# Mutating a nanobody against HypC

HypC is a small bacterial protein that helps assemble hydrogenases.

Target sequence: MCLAIPMKIKIIRGEFAQVEAGRLKRQINIQLLSSLKKGDYVIVHAGFAIKKLDPEQAKETLRMFDEIH

Starting nanobody: QVQLQESGGGLVQAGGSLRLSCATSTHLSNFVFMAWFRQAPGKEREFVAVLLLDVDLTDYANSVKNRFTISRDNAKNTVYLQMNSLKPEDTAVYYCAALSPSNSGRPNVRFSNWGQGTQVTVSS

The two are predicted to dock like this:
């Protein structure tokens, strides 16, 4: 089963956001989603945020990645 | 160079339907995303719909969900936006945009190609 790692929005600047997952940090394009804010979790594809996860989905997905690690 | 050309805009009464087309000068398989955006007078351009061509998934802005459908015809190198139950607030210039693989994965990635837009006007 292939799982995408949720990334947390840390800073929003225009059409871009800085996101983190553990020690992974990157800047992504957020033009495909609306109403994002600091603290939201997103799924990233090809450098774009493509889905906003609710907090429970994010927690469960992160827990699953910790178990696989 | 890749060109995108929108068509199918026009004047329609509220509750009506329109289908927009975005014809590309290359195979759709050469793109990662194709998307629709719109811009009403005095407002910022906003997201409408996206087709993730590499994984065949779609998504929509909340304001158009269940009313608009993005689709494609690979033989015609064309992406469509079917717009049903149109409202006056859907009035805007509609743009298609594409992301090529050479642009994906770069820092600060942006859509690589934009069309020139097609006007949609919904009267009450």
């Amino acid at each position: 089963m292939c799982l995408a790692i949720p990334m947390k929005i840390k800073i929003i600047r225009g059409e871009f956001a800085q996101v983190e997952a553990g020690r992974l940090k990157r800047q992504i394009n957020i033009q495909l989603l609306s109403s994002l804010k600091k603290g939201d979790y997103v799924i990233v594809h090809a450098g774009f945020a493509i889905k906003k996860l609710d907090p429970e989905q994010a927690k469960e997905t992160l827990r699953m990645f910790d178990e696989i690690h | 160079q890749v060109q995108l050309q929108e068509s199918g805009g026009g004047l329609v009464q509220a509750g009506g339907s329109l289908r927009l087309s975005c014809a590309t000068s290359t195979h759709l398989s050469n793109f990662v995303f194709m998307a629709w955006f719109r811009q009403a007078p005095g407002k910022e351009r906003e997201f409408v719909a996206v087709l993730l061509l590499d994984v065949d998934l779609t998504d929509y802005a909340n304001s158009v969900k269940n009313r608009f459908t993005i689709s494609r015809d690979n033989a015609k190198n064309t992406v469509y936006l079917q717009m049903n139950s149109l409202k006056p607030e859907d009035t805007a210039v509609y743009y298609c945009a594409a992301l090529s693989p050479s642009n994906s994965g770069r820092p600060n990635v942006r859509f690589s190609n934009w069309g020139q837009g097609t006007q949609v006007t919904v009267s009450s």

The site on HypC combines strand residues (F16, Q27, N29, H45, F48, I50) with loop residues (E15, Q31, L32, A46, G47). The nanobody meets it with its framework and its three binding loops, CDR1 to CDR3.

The structures here are computed, and every outcome is a model's judgment of the interface rather than a measurement. Each round mutates the working design, meaning the best one so far. Numbering is sequential along each chain, and residues belong to the nanobody unless marked as the target's.

## Round 1: N108G

Q: What happens when N108 in CDR3 becomes glycine?

A: N108G is predicted to bind better and enters the working design. Asparagine lay against target F16 and hydrogen-bonded to target Q27, while glycine only grazes them. However, G105 gains a backbone-to-backbone hydrogen bond with target A46, suggesting that added flexibility lets the loop settle more favorably.

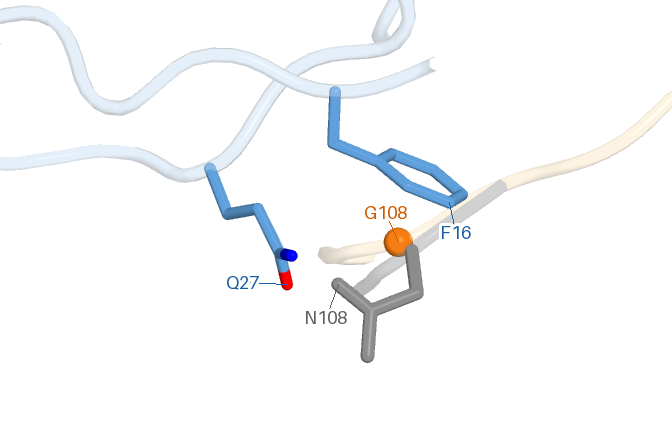
N108G beside target F16 and Q27, with the old side chain in gray, the new residue in orange and the target residues in blue. These views use one predicted model apiece and draw its polar contacts as dashes; some don't hold up in repeat predictions, and the text doesn't count them.

## Round 2: L99Y

Q: How does tyrosine fare in place of CDR3's L99?

A: L99Y underperforms badly in silico and is dropped. Leucine rests on target F48, and a larger, more polar ring may not fit there. The variant cannot be placed reliably on HypC, so that explanation is tentative.

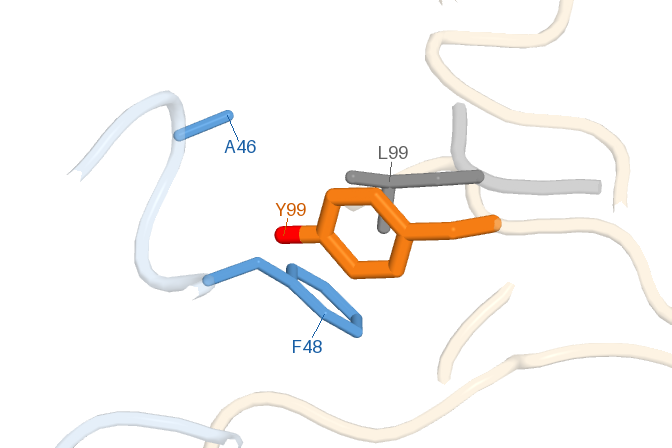
L99Y with target A46 and F48.

## Round 3: V109A

Q: What does trimming CDR3's V109 to alanine do?

A: V109A outperforms the working design in silico and is kept. Alanine preserves valine's backbone hydrogen bond to target N29 and its packing against target G47 and F48, while L52 loosens from target I50. These contacts don't explain the gain, though a smaller side chain may sit more comfortably.

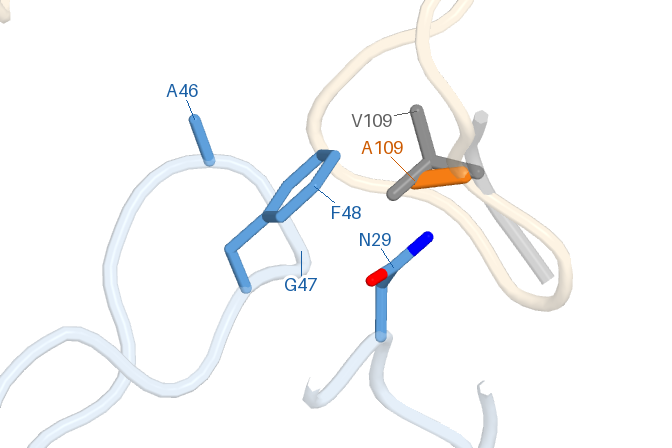
V109A among target N29, A46, G47 and F48.

## Round 4: F33L and S104A

Q: What comes of pairing F33L in CDR1 with S104A in CDR3?

A: The pair is predicted to bind worse and is set aside. F33 spans target L32, H45, A46 and F48, whereas leucine merely brushes the first. A104 sits closer against target A46 than serine did, but A109 and F111 lose some packing. The backbone hydrogen bond that G108 now makes to target Q27 also goes. This round alone cannot divide the blame.

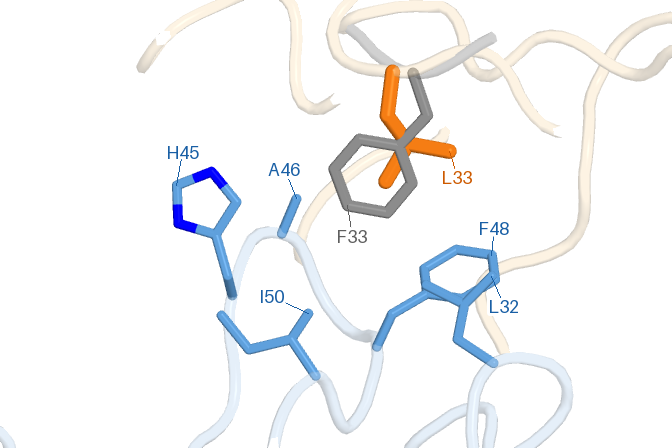
F33L with target L32, H45, A46, F48 and I50.

## Round 5: F111L

Q: How does leucine compare with phenylalanine at CDR3 position 111?

A: Predicted binding is far worse with F111L, so F111 stays. Its ring bridges target L32 and F48, while leucine reaches only the latter. F33 also slips off target H45 and A46, and G108 loses its hydrogen bond. The broad ring probably helps seat the surrounding interface.

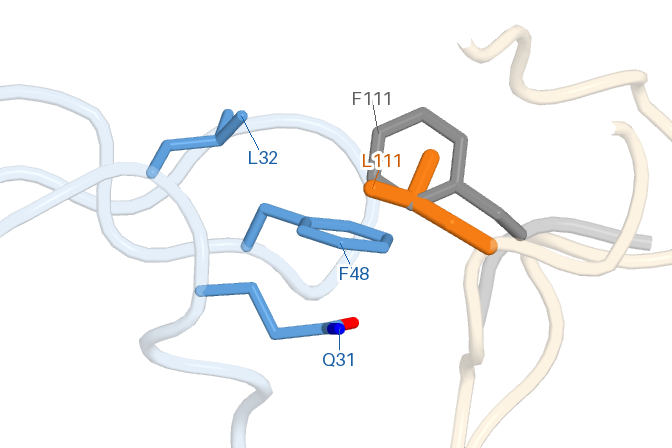
F111L near target Q31, L32 and F48.

## Round 6: F33L and L99V

Q: What if CDR1's F33L comes with L99V in CDR3?

A: This combination underperforms in silico and is discarded. Both smaller residues touch target F48, but position 33 gives up its other three partners. New packing by V55 on target H45 and F111 on target Q31 apparently cannot compensate. G108's hydrogen bond and R110's contact with target F16 vanish too.

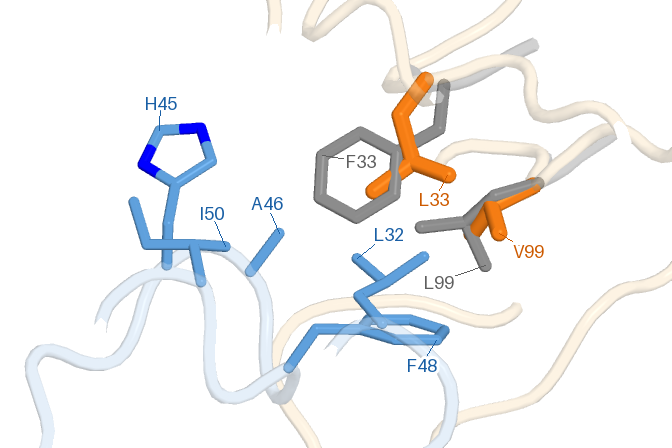
F33L and L99V with target L32, H45, A46, F48 and I50.

## Round 7: F33H

Q: How does a different ring, histidine, do at CDR1 position 33?

A: F33H is predicted to bind far worse, and phenylalanine remains. Of the four target contacts here, histidine keeps only target F48. L52 regains target I50, but G108's hydrogen bond breaks. A smaller, polar ring seems a poor cover for this largely nonpolar patch.

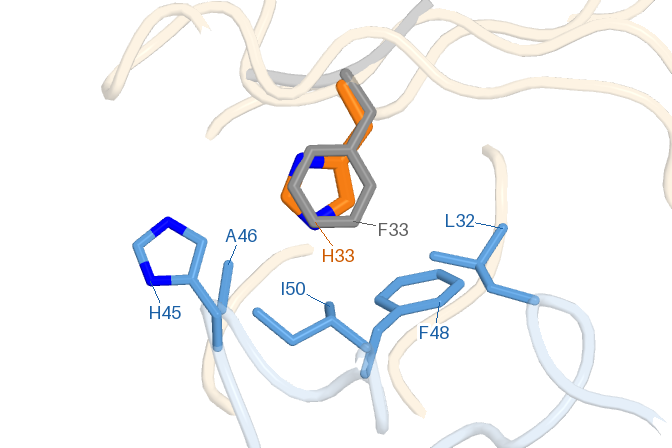
F33H with target L32, H45, A46, F48 and I50.

## Round 8: V55N

Q: What follows when V55 in CDR2 becomes asparagine?

A: V55N underperforms by a wide margin in silico and is rejected. Valine only skims target H45, and asparagine finds no stable partner. Neighboring D54 loses both its hydrogen bond and its packing with that histidine, and F33 leaves target A46. A nonpolar residue here may help hold CDR2 in position.

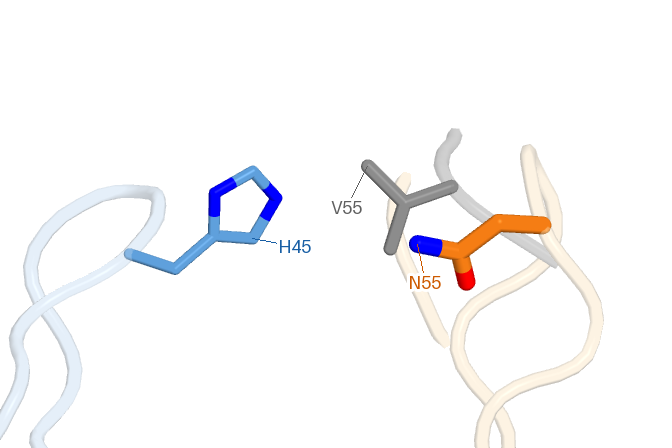
V55N beside target H45.

## Round 9: V50S

Q: What is the effect of serine in place of CDR2's V50?

A: Modelled binding is much worse with V50S, so valine stays. Valine nestles against target L32, which the small, polar serine hardly reaches. L52 and F111 pick up contacts, but F33 loses target H45 and A46, and G108 loses its hydrogen bond. The target's leucine appears to need a hydrophobic neighbor.

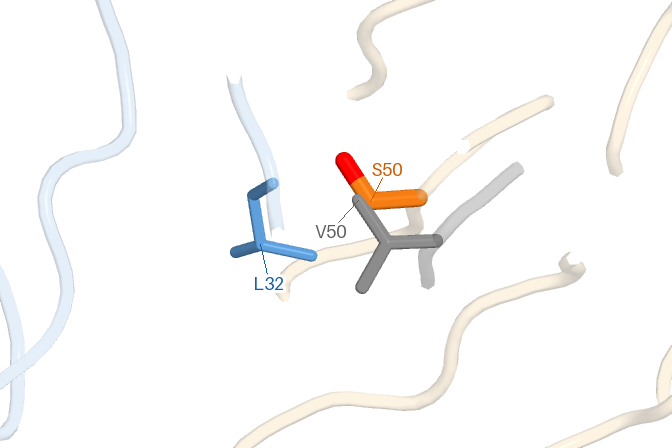
V50S beside target L32.

## Round 10: F111V

Q: What does valine do at CDR3 position 111?

A: F111V strongly underperforms in silico and is dropped. Like leucine, valine keeps target F48 but misses target L32, with the same losses at F33 and G108. Framework F37 now touches target L32 without rescuing the design. Hydrophobicity without the ring's reach seems insufficient.

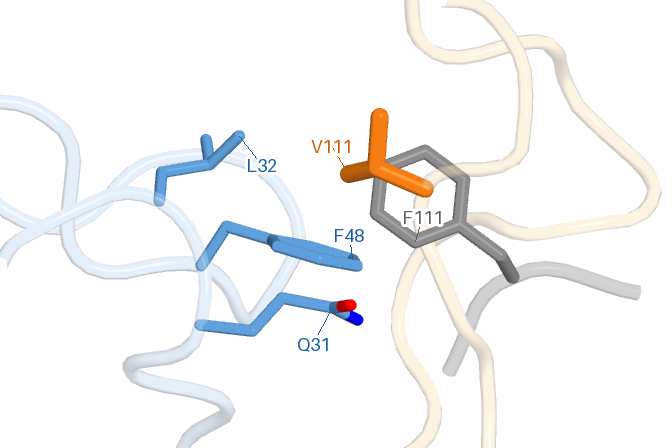
F111V near target Q31, L32 and F48.

## Round 11: G108V

Q: What happens when G108 in CDR3 takes on a valine side chain?

A: G108V is predicted to bind far worse, so glycine is retained. Valine presses against target F16 and Q27, and L52 meets target I50. Yet two backbone hydrogen bonds disappear, from position 108 to target Q27 and from G105 to target A46. Branched valine restricts the backbone and may prevent a loop shape that glycine allows.

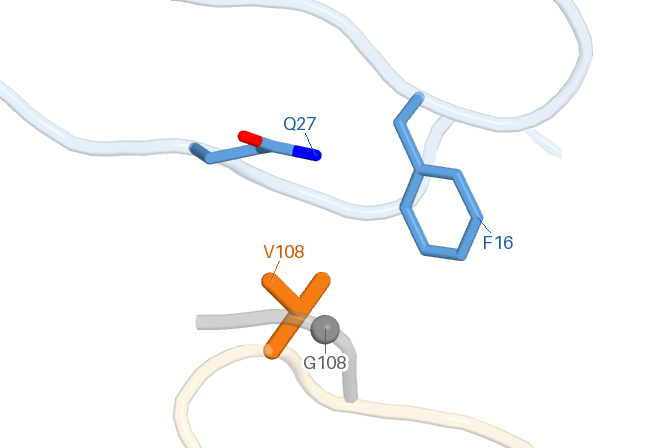
G108V with target F16 and Q27.

## Round 12: L52M and V55L

Q: How do L52M and V55L fare together in CDR2?

A: The pair outperforms in silico, and both mutations join the working design. Two glancing contacts become real packing, with M52 against target I50 and L55 against target H45. Longer nonpolar side chains plausibly close small gaps, though neither mutation can be credited separately.

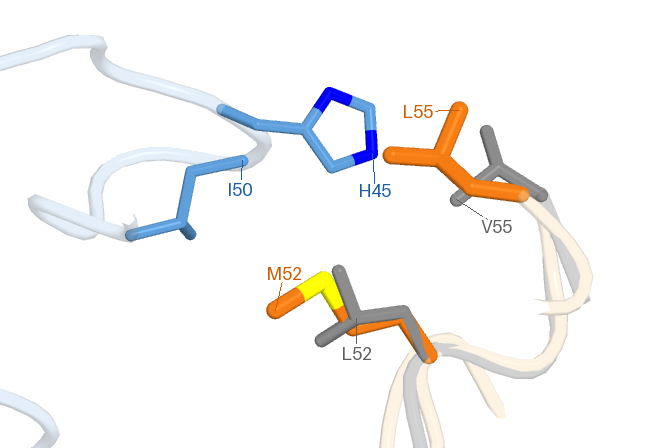
L52M and V55L with target H45 and I50.

## Round 13: G105Y

Q: What does tyrosine do in place of CDR3's G105?

A: G105Y leaves predicted binding about the same and is not adopted. Tyrosine keeps the backbone hydrogen bond with target A46 and adds packing against target H45 and A46. The contacts don't reveal why that extra surface brings no benefit.

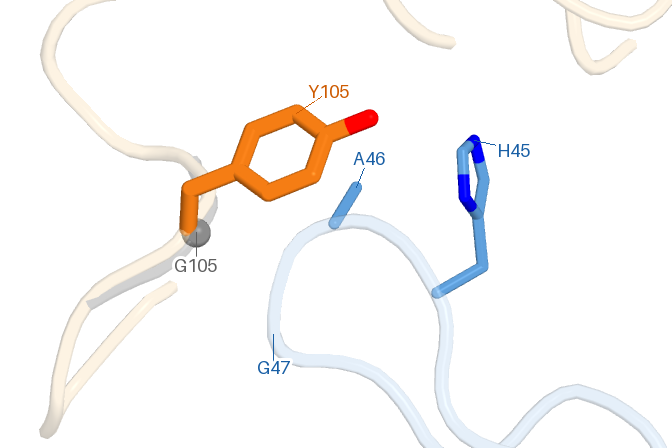
G105Y near target H45, A46 and G47.

## Round 14: R106G

Q: What if R106 in CDR3 is cut back to glycine?

A: R106G roughly ties in silico, leaving the working design unchanged. Arginine only grazes target Q27, and glycine brushes target Q27 and G47. P107 takes over G108's backbone hydrogen bond to that glutamine. The long, charged side chain seems to contribute little.

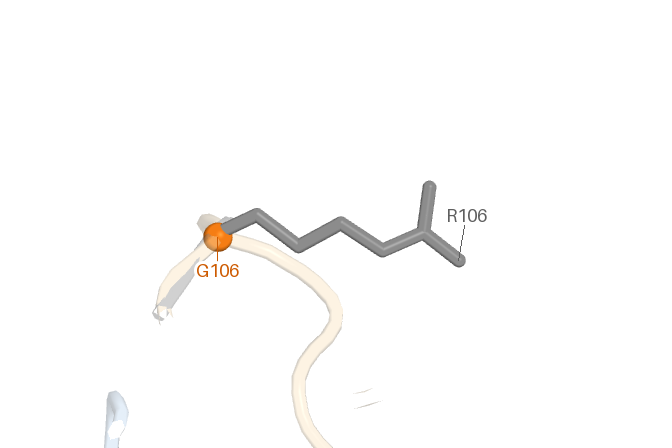
R106G, with no target residue near enough to be drawn.

## Round 15: S104A

Q: How does CDR3's S104A behave by itself?

A: Computed binding is essentially unchanged, and serine stays. It rests against target A46, which alanine touches only lightly. This points to F33L as the likelier problem in round 4, although the working design has changed since then.

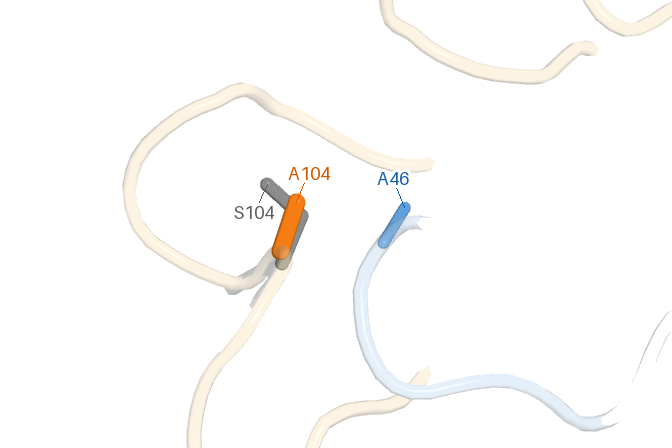
S104A beside target A46.

## Round 16: G105Y and R106G

Q: What results from combining G105Y and R106G in CDR3?

A: The pair performs on a par with the working design in silico and is not kept. Y105 retains the backbone bond to target A46 and leans on that residue, while position 106 remains peripheral. P107 again replaces G108 as the partner of target Q27. There is no sign of synergy.

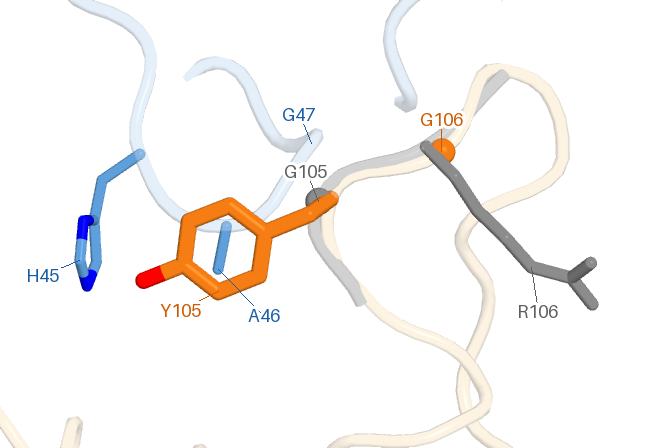
G105Y and R106G with target H45, A46 and G47.

## Round 17: G105R

Q: How does arginine fare at CDR3 position 105?

A: G105R is predicted to bind about equally well, and glycine remains. Arginine makes no lasting target contact, and the backbone bonds to target A46 and Q27 both go. The contacts don't explain this tolerance, which cautions against treating either bond as essential.

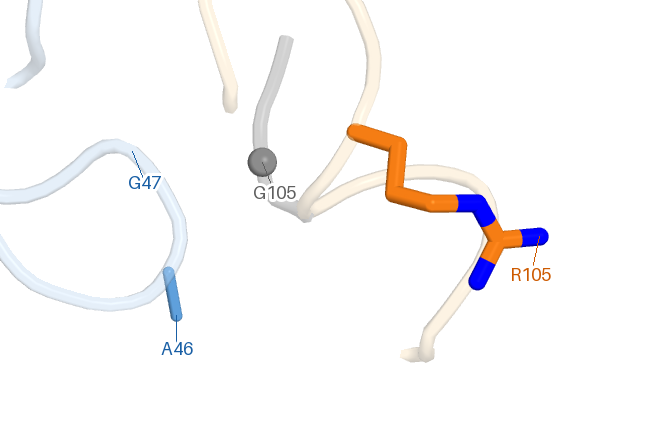
G105R near target A46 and G47.

## Round 18: S104L and F111S

Q: What do S104L and F111S do together in CDR3?

A: They underperform severely in silico and are discarded. S104 lay against target A46 and F111 against target L32 and F48, but the variant has no dependable modelled position. Losing the ring is the likely cause, given rounds 5 and 10, though S104L may contribute.

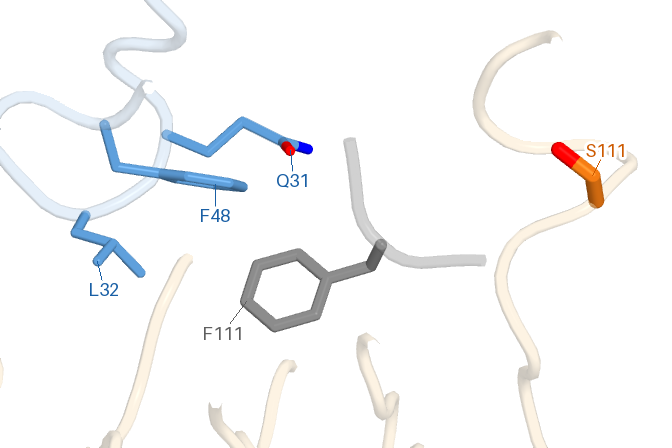
F111S laid onto the earlier design's pose, with target Q31, L32 and F48.

## The resulting nanobody

The best design carries L52M, V55L, N108G and V109A. It is predicted to bind far better than the start, with moderate confidence in the modelled interface.

Final sequence: QVQLQESGGGLVQAGGSLRLSCATSTHLSNFVFMAWFRQAPGKEREFVAVLMLDLDLTDYANSVKNRFTISRDNAKNTVYLQMNSLKPEDTAVYYCAALSPSNSGRPGARFSNWGQGTQVTVSS

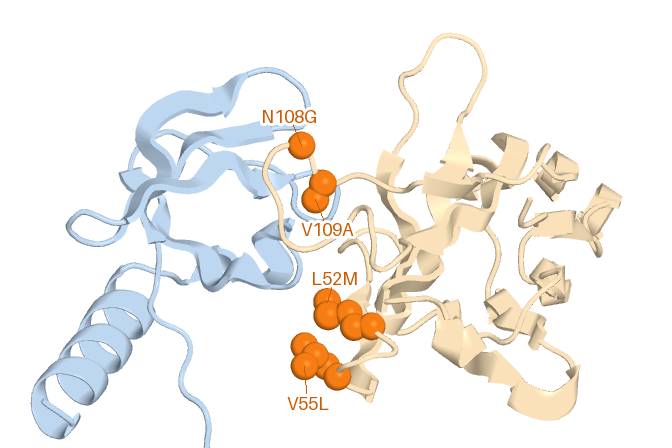
The whole final complex, with HypC in pale blue, the nanobody in pale orange and side chains that differ from the start as orange spheres.

## What HypC wants from a binder

The predictions favor a hydrophobic core over target L32 and F48. Phenylalanines at 33 and 111 each span both residues, supported by nonpolar V50 and L99. The framework adds F47 against target L32, F37 against target Q31 and a salt bridge from R45 to target E15, although these positions go untested.

Around that core, the predictions favor the longer nonpolar pair M52 and L55, reaching target I50 and H45 alongside D54's hydrogen bond to the histidine. In CDR3 they favor small residues, G108 and A109, whose backbones meet target Q27 and N29. Positions 104 to 106 tolerate several changes without a predicted gain.

The changes to avoid, on this computed evidence, are replacing either core phenylalanine with something smaller, putting polar residues at 33, 50 or 55, and introducing tyrosine at 99 or valine at 108.